The starting design is an 85-residue helical minibinder that lies against dUTPase mainly through helix 1, with support from helix 3.

Target sequence: MNLKELFEIQAGLDAEILKNHPIQPGEDRLEKKHAALLVELGEMFNEWRAFKFWSNDQTPRKEISCSKCFAKGYIRISFDLEPPKCPACNGKGVIDKVLSELVDCLHFVLSIGLEHEFDTKLNMVIEPILFSRSDDGNNIIAQFIELLKVEWELVGRHYKEGLELFIGFCEMLGYTWEQVREAYLIKNQENHYRQMNGY

Starting binder: ETPEEALRRLKRHGGASLRRLRAAKREVRDRRRALAAASGGSEAERARLEAEVERARERAIAVIRQIAREHGPLLYEIFLEDVLF

Backbone model:
């Protein structure tokens, strides 16, 4: 799996954020990135929903009508016969909220990795870690709990284990790494659009 | 004491020390990136940037030594490996 491209893209985004939001005296930005990752993991799990035993709605939110294009898959801004694809749903008319929030997690996973200089350590073997075992099926909840326990910010070897657990988590959720990579690229394009338009 | 126990103790009691280390490591990272961005530059400019990387590394190692003095000697090896890694 090729992480070099993703770290390079994330470094560009981090540089843009730093320009707009400079580090303040005494600020520990790595600590804030760690907190943000934990928040995003919780938001992603809220969209996965299957742990909510108290709810009548335990179905992962994978096909939510796109509010940007009103589920049409395009945004009409001219009189031409083929309006451009909606960038929010990439022409699909629906949003996979689980994948979208998982990509938000990846954003901070990569940004923390840049703090540890993992963009220059890419000859290292990165192998997915799946906590659950085949006899009991996927234990997505246990994997999520393990991700929350990781001390992502402390030292590089803790980060590496976290990265391997995160990749395994994506597999357990049913996503190929290519699906995650493409969703990240698409969302990165939308984030630039929002920054340019004051969102 | 294990490496994990030493790290947990530092995390509980050494927040200011950890912030100093993270700032020093960020400086090393920023200097390395400046050197990498100047790969097509003059020989003199690259040499200057290399010296800045080395000075930043020495400052980071000095912070690691201080952490080891204040919070336990095992932390020196742990963080030195991390900086070199």
């Amino acid at each position: 799996m090729n992480l070099k491209e993703l770290f390079e893209i994330q470094a560009g985004l981090d540089a843009e954020i730093l320009k707009n939001h400079p580090i303040q005296p005494g600020e520990d930005r790595l600590e804030k990135k760690h907190a943000a990752l934990l928040v995003e993991l919780g938001e992603m799990f809220n969209e996965w929903r299957a742990f909510k035993f108290w709810s009548n709605d335990q179905t992962p939110r994978k096909e939510i009508s796109c509010s940007k294009c009103f589920a049409k898959g395009y945004i009409r801004i001219s009189f031409d016969l083929e309006p451009p694809k909606c960038p929010a749903c990439n022409g699909k008319g629906v949003i996979d909220k689980v994948l979208s929030e998982l990509v938000d997690c990846l954003h901070f996973v990569l940004s923390i990795g840049l703090e540890h200089e993992f963009d220059t350590k890419l000859n290292m073997v990165i192998e997915p870690i799946l906590f659950s075992r085949s006899d009991d099926g996927n234990n997505i909840i246990a994997q999520f709990i393990e991700l929350l326990k990781v001390e992502w910010e402390l030292v590089g070897r803790h980060y590496k284990e976290g990265l391997e657990l995160f990749i395994g988590f994506c597999e357990m959720l049913g996503y190929t790494w290519e699906q995650v990579r493409e969703a990240y690229l698409i969302k990165n394009q939308e984030n630039h659009y929002r920054q340019m338009n004051g969102y | 004491e294990t490496p994990e126990e030493a790290l947990r103790r530092l995390k509980r009691h050494g927040g200011a020390s950890l912030r100093r280390l993270r700032a020093a490591k960020r400086e090393v990272r920023d200097r390395r990136r400046a050197l990498a961005a100047a790969s097509g530059g003059s020989e003199a400019e690259r040499a200057r940037l290399e010296a800045e990387v080395e000075r930043a590394r020495e400052r980071a190692i000095a912070v690691i030594r201080q952490i080891a003095r204040e919070h336990g000697p095992l932390l020196y090896e742990i963080f030195l490996e991390d900086v070199l890694f």

Helix 1 presents basic side chains to an acidic surface: binder K11 pairs with target E151 and E153, R22 with target D28 and E153, R26 and R29 with target E115, R32 with target E117, and R33 with target D119. Binder L7, L18, F79 and D82 gather around a hydrophobic patch formed by target L154 and V155. All structures here are modelled, and all effects on binding are predicted from them rather than measured.

Each trial edits the best binder so far, called the template.

## Trial 1: K25R

K25R has essentially no predicted effect on binding. In helix 1, lysine only grazes target H116, and arginine adds just a glancing contact with target E117. The charge is conserved and neither forms a salt bridge. The template keeps K25.

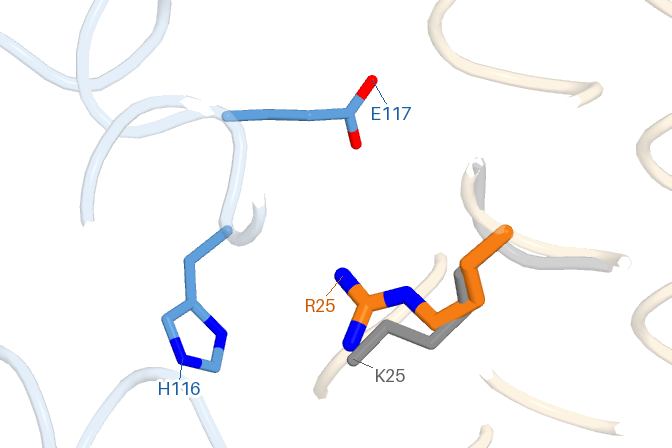
K25R near target H116 and E117, with the old side chain gray, the new one orange and target residues blue. These views use one predicted model apiece and draw its polar contacts as dashes; the discussion ignores those that don't recur across predictions.

## Trial 2: G15R and I78L

With G15R and I78L, predicted binding appears enhanced. Position 15 in helix 1 goes from no lasting contact to a salt bridge with target E31. In helix 3, isoleucine only brushes target V155 and R157, whereas leucine settles against V155. Charge pairing, hydrophobic fit or both could be responsible. Both edits enter the template.

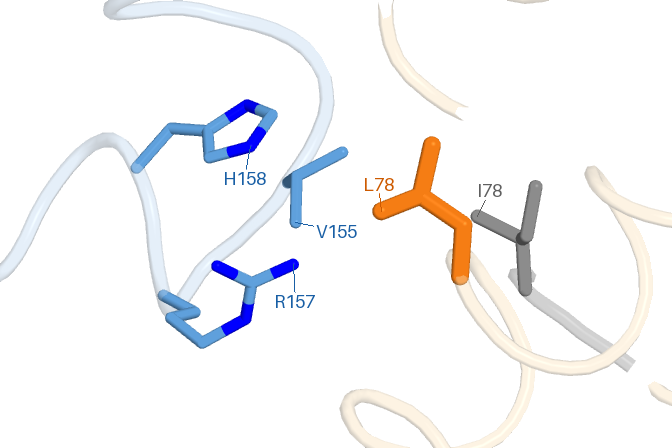
I78L beside target V155, R157 and H158.

## Trial 3: H13P and F79L

H13P with F79L is predicted to preserve the template's affinity. Proline reaches target L154 where histidine had no regular partner, while the smaller side chain at 79 keeps target V155 but gives up L154. These changes may offset each other. Neither is kept.

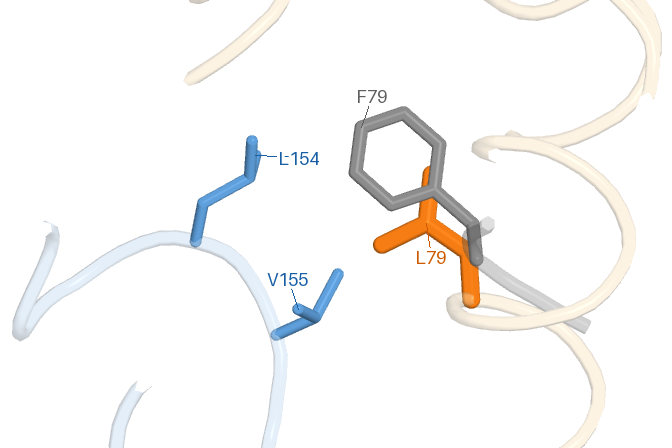
F79L beside target L154 and V155.

## Trial 4: F85H

With F85H, affinity is expected to decrease sharply. The terminal phenylalanine only skims target K121, and histidine holds no contact. Binder R33 also loses its hydrogen bond to the backbone of target L114, but such small changes do not readily explain so large a drop. F85 stays.

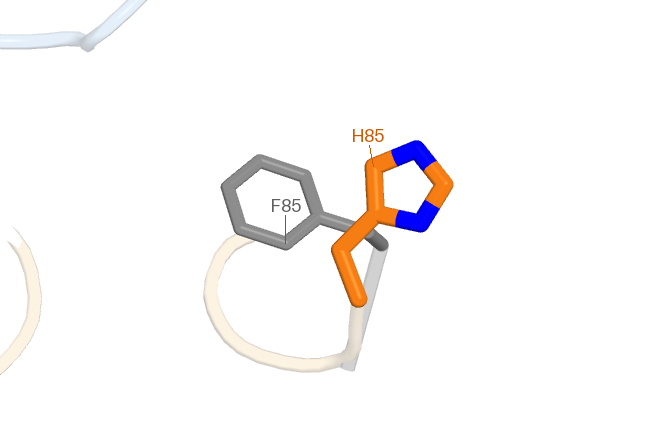
F85H, with the old binder laid onto the new pose and no target residue close enough to draw.

## Trial 5: R15Y

For the R15Y variant, modelled binding persists about unchanged. The salt bridge to target E31 becomes a hydrogen bond, suggesting that a neutral donor suffices in this template. R15 is retained.

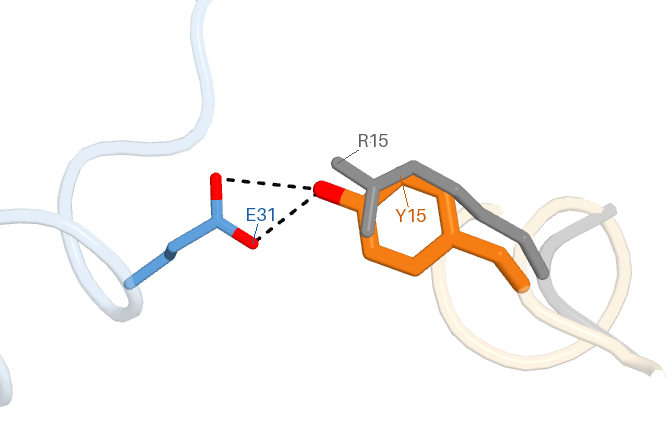
R15Y beside target E31.

## Trial 6: L7H and K11N

L7H with K11N is predicted to be strongly unfavorable. Both original helix 1 side chains rest against target L154, and L7 also meets target E151. The variant cannot be placed reliably, so its contacts are unknown. More polar groups may cover the patch poorly compared with leucine and lysine's long carbon chain, though neither edit is isolated. Both are discarded.

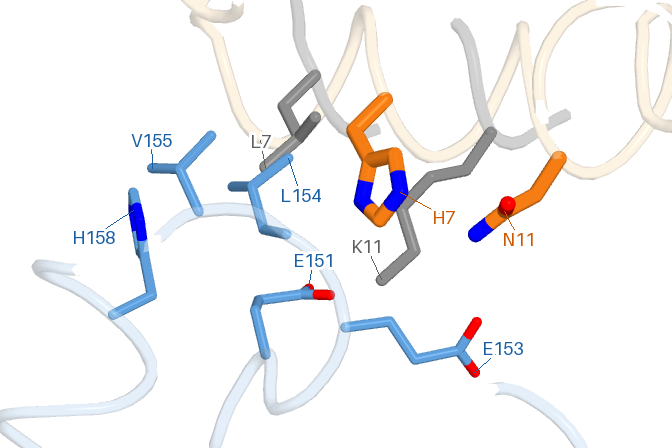
L7H and K11N with target E151, E153, L154, V155 and H158.

## Trial 7: R33L and F85M

In the presence of R33L and F85M, computed binding appears diminished. Leucine loses arginine's salt bridge to target D119 and its hydrogen bond to the target L114 backbone. Methionine sits more fully against target K121 than phenylalanine does, perhaps too little compensation. The template is unchanged.

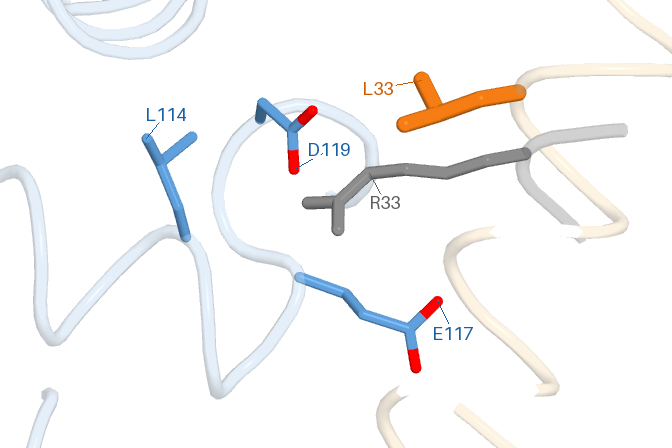
R33L near target L114, E117 and D119.

## Trial 8: D82Q

D82Q, compared with the template, is predicted to reduce affinity greatly. Glutamine keeps the hydrogen bond from helix 3 to the backbone of target G156 and adds contact with target V155, so the contacts do not explain the loss. Aspartate's charge or shorter reach may matter, and it stays.

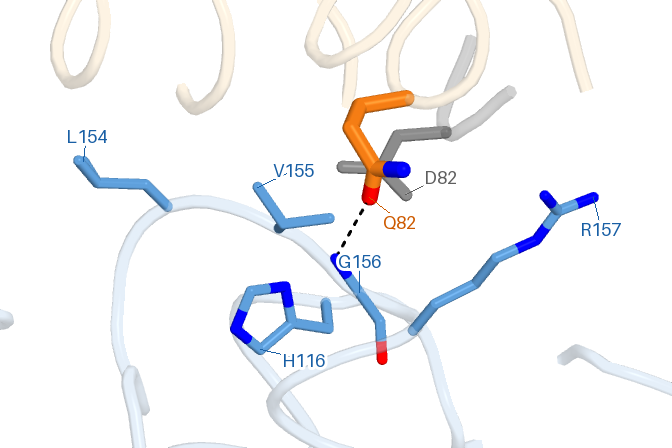
D82Q among target H116, L154, V155, G156 and R157.

## Trial 9: R22H

With R22H, affinity is expected to increase. Arginine's salt bridges to target D28 and E153 give way to hydrogen bonds with D28 and the E153 backbone, and the ring nestles against both residues and target L30. Nearby, binder R19 gains a salt bridge to target E31. A compact polar ring seems to suit this site better than a long cation. H22 joins the template.

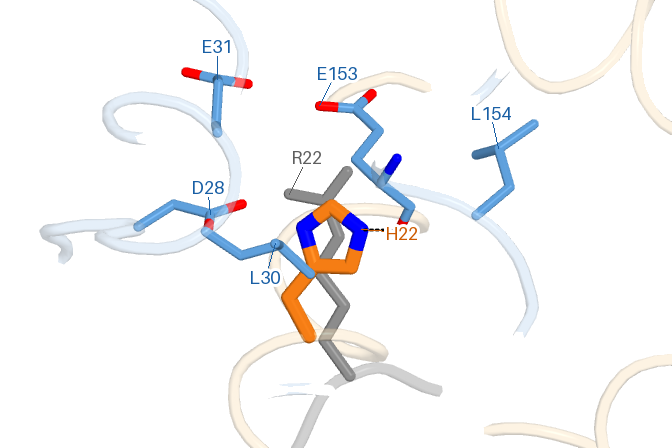
R22H among target D28, L30, E31, E153 and L154.

## Trial 10: R19N and R26K

For the variant with R19N and R26K, predicted binding deteriorates severely. Asparagine loses contact with target D28 and the salt bridge to target E31. Lysine, though still positive, leaves target I23 and E115 and merely brushes target E27. Binder R15 also loses its salt bridge, suggesting a wider loosening of helix 1. Neither edit is kept.

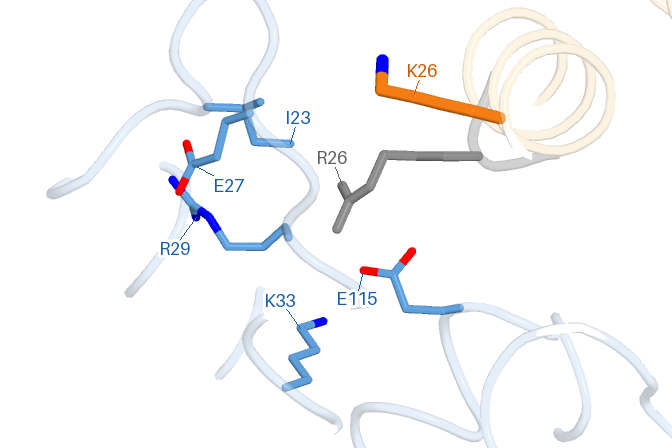
R26K near target I23, E27, K33 and E115.

## Trial 11: R29P

R29P is computed to be highly unfavorable. Proline still touches target E117 but loses arginine's salt bridge to target E115. Lacking a backbone amide hydrogen, it may also distort helix 1. Any relief of repulsion from target K33 seems insufficient, and binder R29 stays.

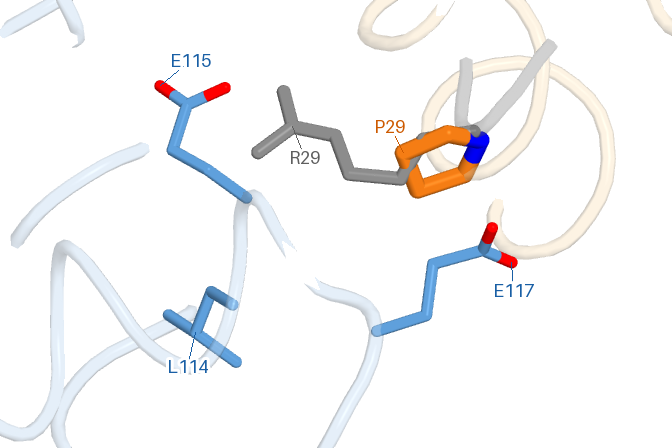
R29P beside target L114, E115 and E117.

## Trial 12: L18R and R26S

In the presence of L18R and R26S, modelled binding appears unaffected. Arginine at 18 lies against target L154 as leucine does, probably through its carbon stem. Serine gives up target I23 and the salt bridge to target E115, but removes a positive charge near target K33. Binder R26 thus seems dispensable, at least alongside L18R. The template stands.

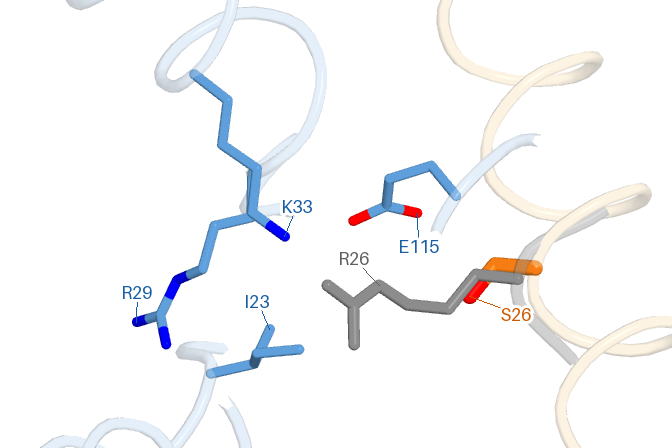
R26S near target I23, K33 and E115.

## Trial 13: H22D

H22D is predicted to reduce affinity steeply. All of histidine's contacts with target D28, L30 and E153 vanish, and binder R19 loses its salt bridge. Repulsion of aspartate by the two acidic target residues is the likely cause. H22 remains.

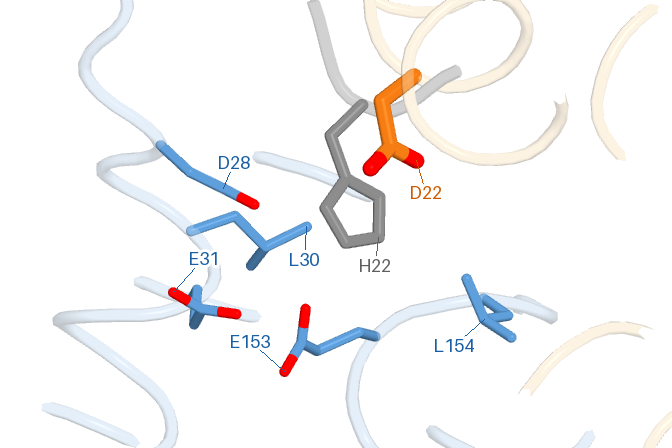
H22D among target D28, L30, E31, E153 and L154.

## Trial 14: L78Q

With L78Q, affinity is expected to stay put. Hydrophobic contact with target V155 is traded for a hydrogen bond to target R157, while binder E4 regains links to target R157 and H158. This edge of the patch apparently accepts either chemistry. The template keeps L78.

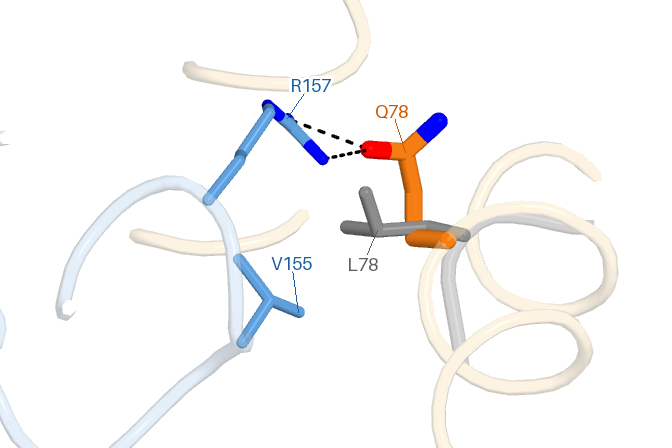
L78Q beside target V155 and R157.

## Trial 15: R15Y with H22 present

For R15Y in the current template, predicted binding deteriorates. Arginine now bridges both target E31 and E153, whereas tyrosine touches and hydrogen-bonds only E31. The edit that was neutral in trial 5 may cost more because there is now more to lose. R15 stays.

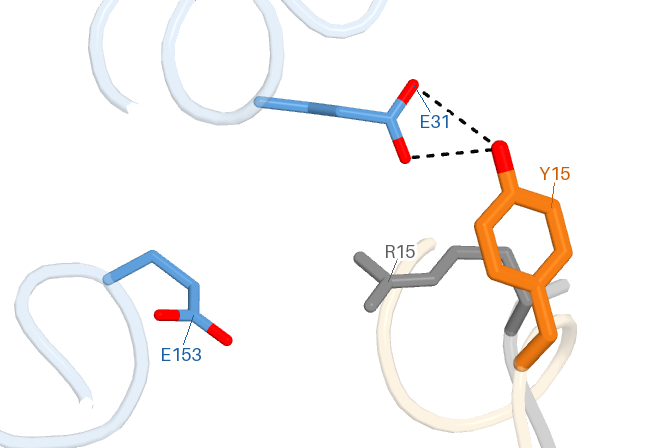
R15Y beside target E31 and E153.

## Trial 16: L7I

L7I is predicted to be favorable. Both isomers lean on target L154, so the contacts offer no explanation, although branching nearer the backbone might give a snugger fit. I7 enters the template.

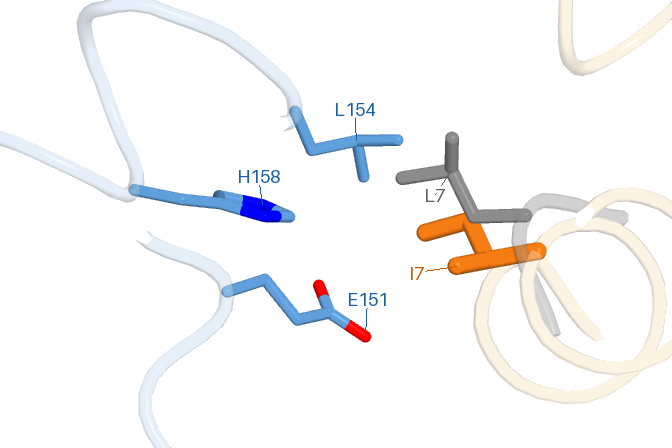
L7I near target E151, L154 and H158.

## Trial 17: E77P

With E77P, computed binding appears unaffected. Neither residue at this helix 3 position engages the target, which may be why even proline is tolerated. The edit is not kept.

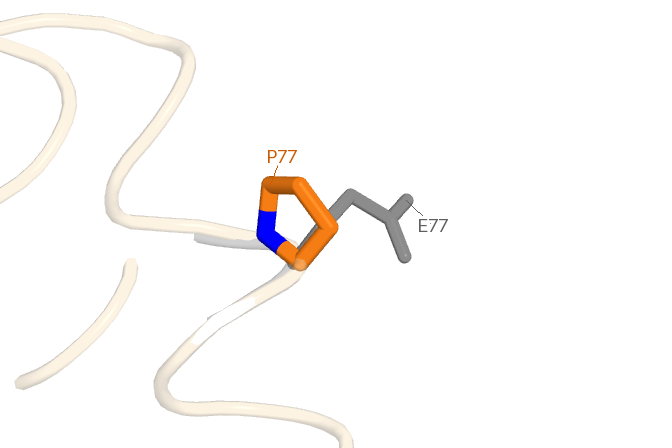
E77P, with no target residue close enough to draw.

## Trial 18: G41A

G41A is predicted to preserve affinity. This loop position makes no lasting target contact with or without the added methyl group. The template keeps G41.

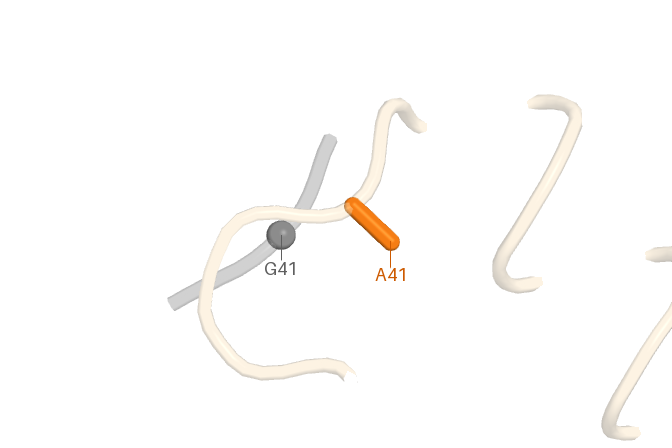
G41A, with no target residue within drawing range.

## The final design and what the target wants

The best design comes from trial 16 and carries L7I, G15R, R22H and I78L. It is predicted to bind far better than the start, with a confidently modelled interface.

Final binder: ETPEEAIRRLKRHGRASLRRLHAAKREVRDRRRALAAASGGSEAERARLEAEVERARERAIAVIRQIAREHGPLLYELFLEDVLF

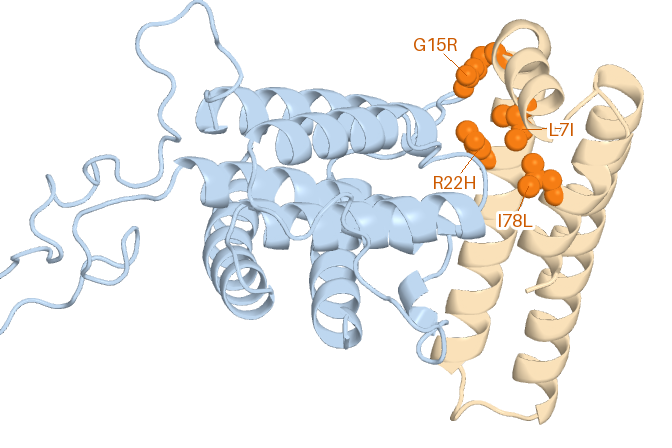
The final complex, with the target pale blue, the binder pale orange and side chains that differ from the start as orange spheres.

The predictions favor a binder whose helix 1 lays arginines along the target's acids: positions 15 and 19 toward target E31, 29 toward E115, 32 toward E117 and 33 toward D119. Binder position 22 does best with histidine, which combines packing and hydrogen bonding between target D28 and E153.

Around target L154 and V155, they favor hydrophobic cover from binder I7, L78 and F79, though 78 also accepts glutamine. Binder K11 and E81 flank this patch with salt bridges to target E151 and R157, respectively. Binder D82 and F85 are worth keeping, even though their contacts do not show why. The predictions argue against an acid at 22, proline at 29, polar replacements at 7 and 11 together, and changing the arginines at 19 and 26 at once.